The surface this binder covers is a strongly acidic patch on a 3'-5' exonuclease from Bacteroidota. A helix lined with glutamate and aspartate runs through it, with a phenylalanine, a proline and a loop methionine offering nonpolar footholds.

Target sequence: MNFIVYDLEATCWEGRPPNKTQEIIEIGAISINGYGEVTGSFNKFIRPVLNPNLSLFCRDLTSIEQEYVDRSNEFPEVIEHFQDWAEIFDEDYLLCSWGAFDRKMLIQDCELHGMEWEWAEHHLNVKKEYARMRGLRRPRGLRAAVEKEGFEFTGTHHRAIDDAENLAKLFIKYLDEWQY

Starting binder: QRELSVEEYERLIDALLERGRRYGLEERMAKYVAKYKRKRAAARTEEEAVKAARGKYKMLRQIIGYYIKKALQ

Structure prediction before any mutation:
């Protein structure tokens, strides 16, 4: 089993206007084997096509600069590289993220570009499973959960790869207890 | 649904590679061809050989579909 613990950043706007479609602009991921060993990492920015100019709100929230996405490949090429790195079509895998948003975004952006999306359905919502496992009445944010489990929440920037790394700490701790 | 044989997947792969060559995609396809050769040579069972061929077929189908559409635009 190849566990792909990942996080996404997407275009966003204050007030969540209904006429704006979000697009993935960063993917960060950690691969973990069945023994709980980290086997690799992946981190790429993605150039959005529907709204190529990042809002000020988005830049402030994510700390992603306009030039990072401007010099990056578009989703189809980046996701091809991600799939190859993760061995999505070659090995048994499980995509793991904190919440439901990331799976929704993978499927949406695959559909946007006319790409197959069924591979993104092999997925665990770790936020929901963590709440079930710990008997929580409601799901918790990633930082709160990571710190509650005795880990330092690390990273110098609120970036997809840093969040994926912190999620990986929590994921590995309970490797034998997730239900999927 | 029905699993194809290695030979059947390889025929599909060959068709995809021929189509990719017509659109000048040899360089883009090269690493996946090399990856397949490595995985195929390492396969010790029919299941492993089928899995390798299926994985390459799916990856190449996605790549060639996208880049041909891009070239036509």

The binder is a 73-residue helical miniprotein that meets the patch with its second and third helices. Below, residues numbered up to 73 are the binder's, and all higher numbers are the target's. Each design is made from, and compared with, the best so far, called the reference. Structures and changes in binding all come from a computer model, with nothing measured at the bench.

What happens with K39M in helix 2, plus K56E and Y66A in helix 3? The predicted effect is strongly negative, and no reliable pose emerges. Lys39 had formed a salt bridge with the target's Glu91, and Tyr66 had rested on Pro76. Glu56 also brings acid near Asp90, so any of the edits could be responsible.

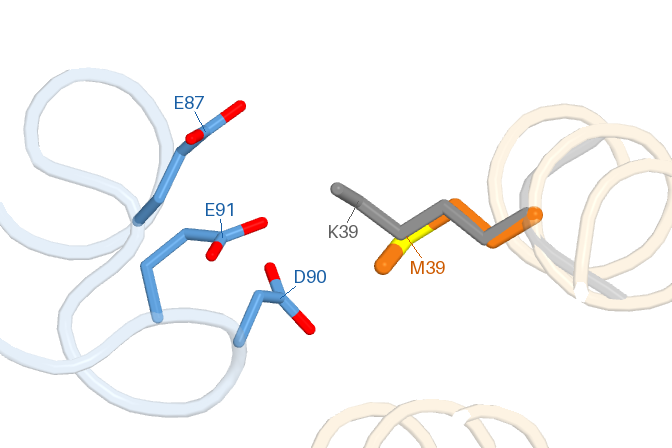
K39M laid onto the reference pose near Glu87, Asp90 and Glu91, with the old side chain gray, the new one orange and target residues blue. Dashes in these pictures mark polar contacts in a single prediction; the text follows the consensus of the predictions, so the two can differ.

How about K35E in helix 2, with K56R and I64V in helix 3? The predicted effect is positive, and this becomes the reference. Lys56 only grazed Asp90, whereas arginine, with its broad charged tip, bridges both Asp84 and Asp90. That plausibly outweighs the cost of Glu35, which replaces lysine's salt bridges with a like charge beside Asp84. Position 64 makes no steady contact either way.

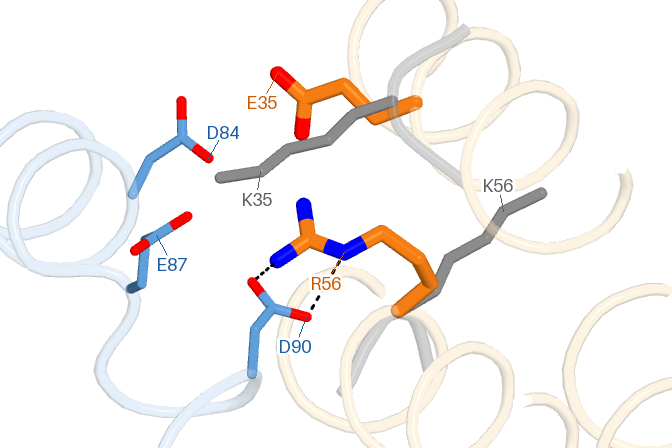
K35E and K56R with the target's Asp84, Glu87 and Asp90.

Suppose we next make E35K, along with K58G in helix 3? Again the predicted effect is positive, and both edits are kept. Lys35 turns repulsion into salt bridges with Asp84 and Glu87 and hydrogen-bonds to the Asp84 backbone, while Arg28 picks up Glu80. Gly58 gives up most of lysine's contact with Phe89, so the restored charge is the likelier source of the gain.

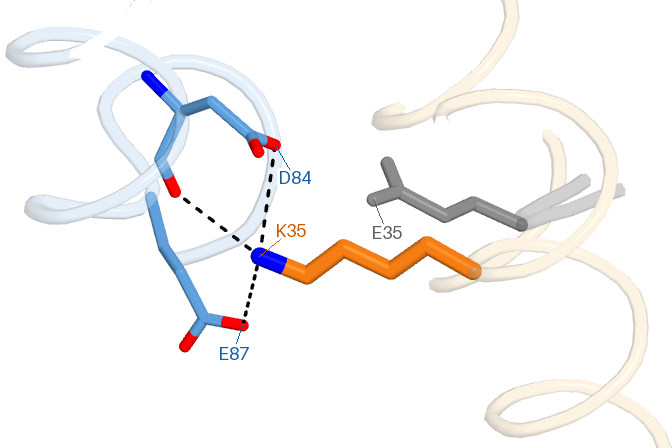
E35K beside the target's Asp84 and Glu87.

What do Y32K and K39N in helix 2 do alongside R56W? Their predicted effect is sharply negative, leaving no trustworthy pose. Tyr32 had hydrogen-bonded to Glu80 and lain against Asp84, and both Lys39 and Arg56 had formed salt bridges. A new lysine apparently cannot make up for that ring and those charges.

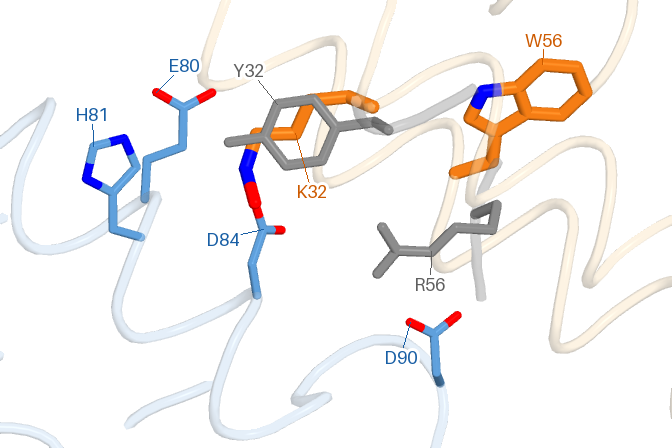
Y32K and R56W with the target's Glu80, His81, Asp84 and Asp90.

And Y32S, combined with M59L and Q62V in helix 3? Here the predicted effect is heavily negative. Ser32 no longer reaches the target. Leu59 keeps methionine's contacts with Asp84 and Phe89 but not Glu80 or Gln83, and Val62 cannot form glutamine's hydrogen bond to Gln83. Shorter side chains seem to leave the target's helix poorly covered.

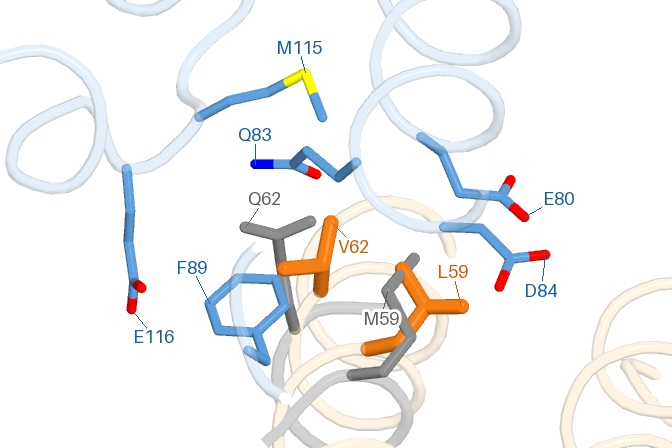
M59L and Q62V near the target's Glu80, Gln83, Asp84 and Phe89.

Where do K35R, R56G and helix 3's R61V take us? The predicted effect is negative by a wide margin. Arg35 holds Asp84 but loses lysine's link to Glu87, Gly56 abandons its salt bridges, and Val61 lets go of Glu116. Removing so much positive charge probably hurts on an acidic surface.

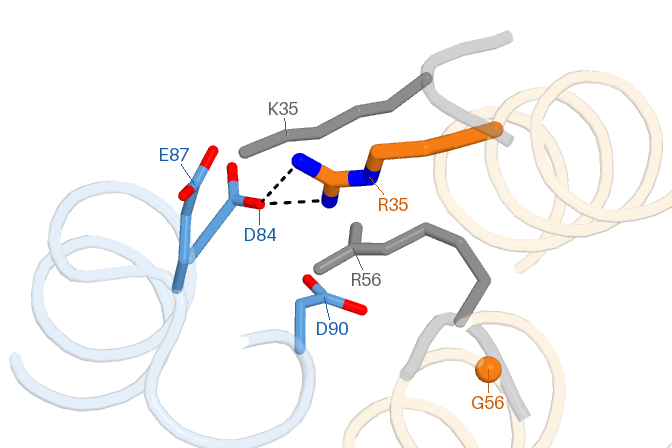
K35R and R56G facing the target's Asp84, Glu87 and Asp90.

What of G55T, M59N and R61K, all in helix 3? The model finds no dependable pose, and the predicted effect is strongly negative. Gly55 lay close to Phe89 and Asp90, where a branched threonine may not fit. Asn59 shortens a broadly packed side chain, and Lys61 alters the partner of Glu116, so the cause remains open.

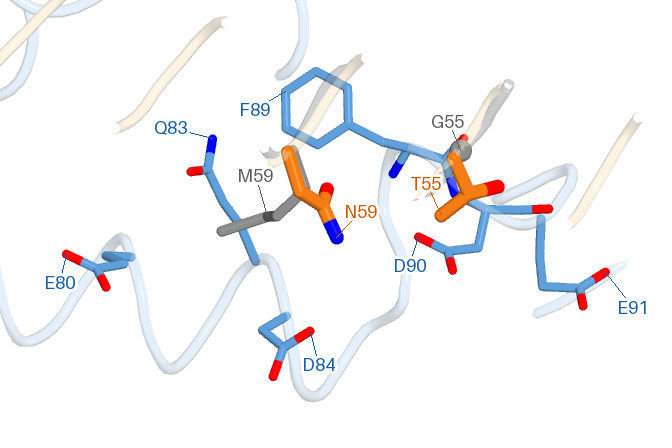
M59N and G55T laid onto the reference pose near the target's Asp84, Phe89 and Asp90.

Now, what if helix 3 takes G58K, M59K and K69R? The predicted effect is negative. Yet Lys58 regains contact with Phe89, Arg69 hydrogen-bonds to the Gly114 backbone, and Lys59 bonds to Glu80, Gln83 and Asp84 where methionine simply packed. Meanwhile Lys35 loses Asp84, so the new lysine may be competing for an acid that already has partners.

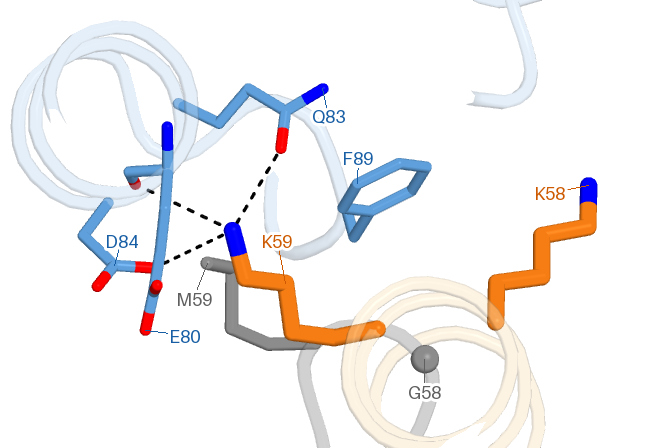
M59K and G58K with the target's Glu80, Gln83, Asp84 and Phe89.

How does a design with M59G, R61V and Q62Y fare? The predicted effect is neutral, and the reference stays. Methionine's packing and the Glu116 salt bridge disappear. Tyr62, however, keeps the hydrogen bond to Gln83, adds bonds to Trp119 and the Glu116 backbone, and spreads against Phe89 and Met115. The large ring may be paying for the losses.

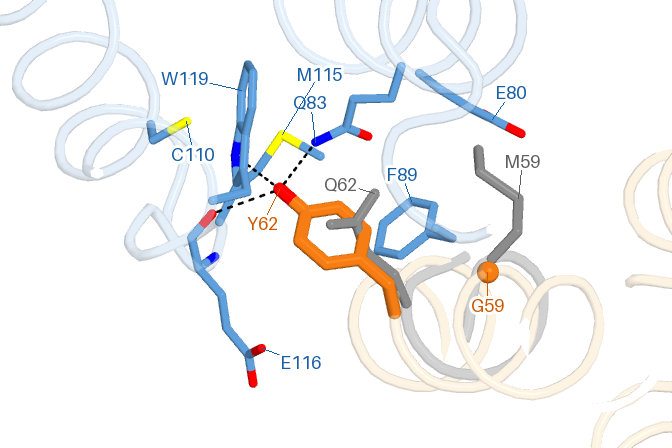
Q62Y and M59G among the target's Gln83, Phe89, Met115, Glu116 and Trp119.

What follows from Y32W and M59A, with I63T in helix 3? A large negative effect is predicted. Trp32 still lies on Asp84 but loses tyrosine's hydrogen bond to Glu80, and Ala59 reaches only Phe89. Thr63 hydrogen-bonds to Glu80 where isoleucine packed, but that seems a poor return, especially as Arg28 loses the same acid.

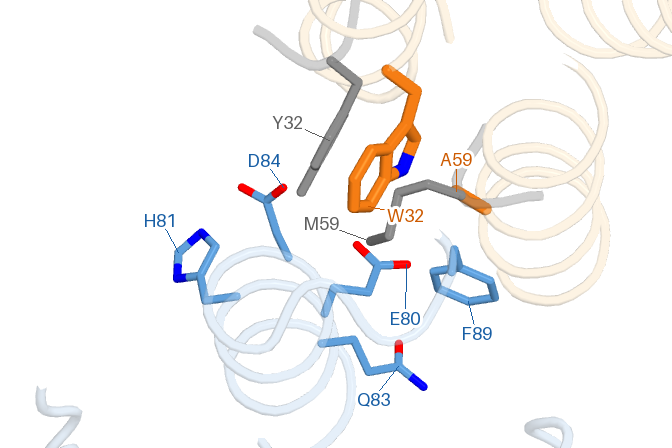
Y32W and M59A near the target's Glu80, Asp84 and Phe89.

And if we make R56K, Q62T and Y66F together? The predicted effect is severely negative, with no convincing pose. Lys56 made little contact in the starting design, threonine may be too short to reach Gln83, and Phe66 removes the hydroxyl from a ring packed on Pro76 and Met115. Each edit looks modest, and their shares cannot be separated.

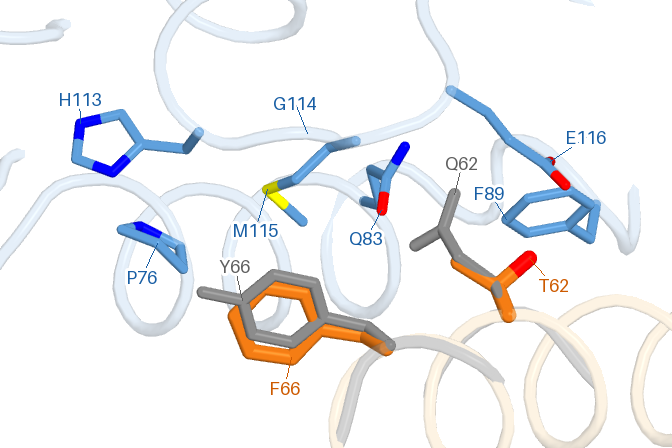
Y66F and Q62T laid onto the reference pose near the target's Pro76, Gln83, Phe89 and Met115.

What comes of K31R in helix 2 and K69M in helix 3? The predicted effect is negligible, so neither is kept. Arg31 hydrogen-bonds to His81 as lysine did, and position 69 only brushes Gly114 with either side chain. Both positions appear to have some latitude.

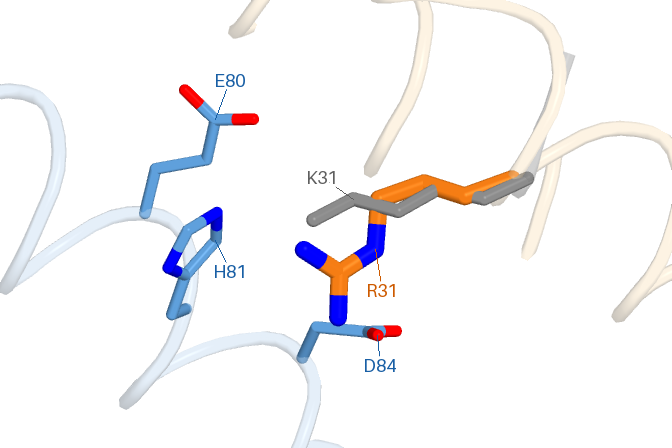
K31R near the target's Glu80, His81 and Asp84.

What about the helix 3 neighbors Y66K and Y67E? Their predicted effect is deeply negative, and the model cannot place the binder reliably. Tyr66 had covered Pro76 and Met115, and Tyr67 had hydrogen-bonded to Glu80. Lysine lacks the flat packing face, and glutamate would probably repel that acid.

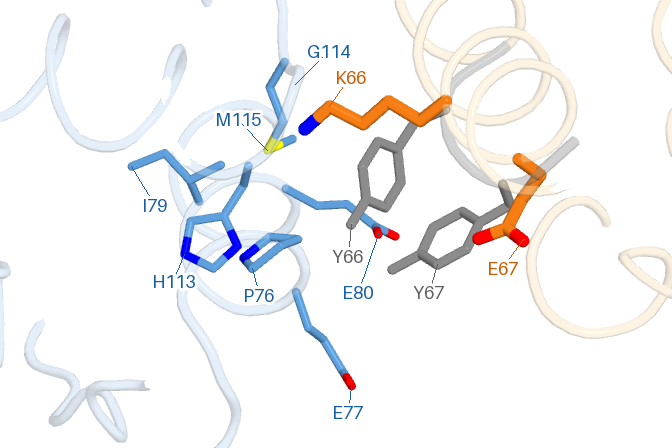
Y66K and Y67E laid onto the reference pose near the target's Pro76, Glu80 and Met115.

How do R21A in helix 1, G58E and I63L play out? The predicted effect is positive, making this the reference. Glu58 packs on Phe89, which glycine hardly reached, and may also steady the helix. Lys39 gains a salt bridge to Glu91. Position 21 makes no steady contact, and Leu63 touches Glu80 less than isoleucine did, so contacts explain the gain only in part.

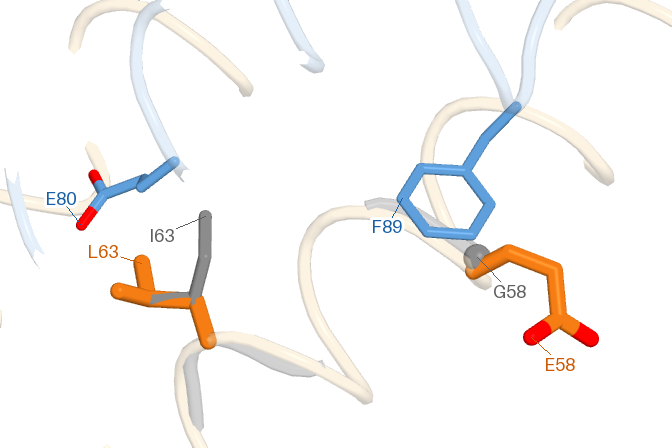
G58E and I63L with the target's Glu80 and Phe89.

Suppose we try R28A in helix 2, with Y32A and R56N? The predicted effect is strongly negative, and no credible pose remains. Arg28 and Tyr32 had held Glu80, while Arg56 had bridged Asp84 and Asp90. These short, neutral replacements presumably leave the target's acids without enough partners.

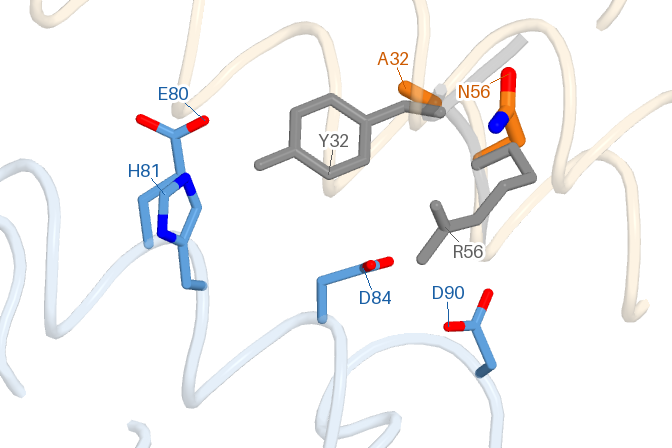
Y32A and R56N laid onto the reference pose near the target's Glu80, Asp84 and Asp90.

What happens with E58G and, at the end of helix 3, L72E? The predicted effect is negative, and large. Gly58 loses most of the contact with Phe89, while position 72 has no steady target contact before or after. An earlier reference carried Gly58 well, so the contacts do not explain the size of this drop, and the added acid may contribute.

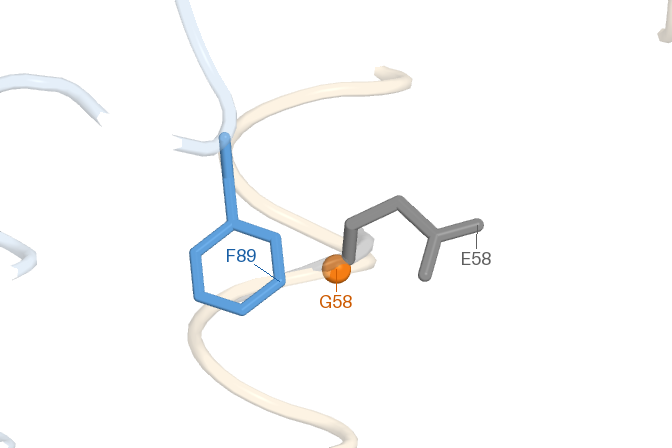
E58G beside the target's Phe89.

The best design overall differs from the start by R21A, K56R, K58E, I63L and I64V. It is predicted to bind far better, with a confidently modelled interface.

Final binder: QRELSVEEYERLIDALLERGARYGLEERMAKYVAKYKRKRAAARTEEEAVKAARGRYEMLRQLVGYYIKKALQ

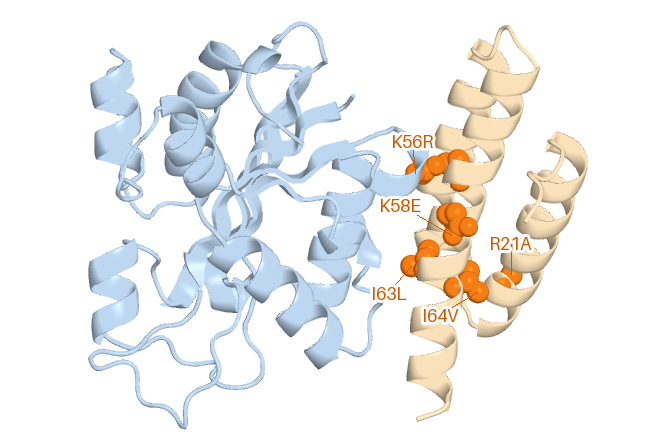
The final complex, with the target pale blue, the binder pale orange and side chains that differ from the start as orange spheres.

For this target, the predictions favor long, positive side chains placed against particular acids: Arg56 at Asp84 and Asp90, Lys35 at Asp84 and Glu87, Lys39 and Lys51 at Glu91, and Arg28 at Glu80. Arg61 reaches Glu116, though it can be lost in one setting without a net cost. The predictions also favor tyrosine at 32 to bond with Glu80 and at 66 to cover Pro76 and Met115. Around Phe89 they favor packing from Glu58 and Met59, with Gln62 bonding to Gln83; tyrosine at 62 may compensate when 59 is small.

They argue against stripping charge from 56, replacing the tyrosines at 32, 66 and 67, shortening 62, or crowding Asp84 with a lysine at 59. Because the edits came in groups, these preferences are inferences about each position.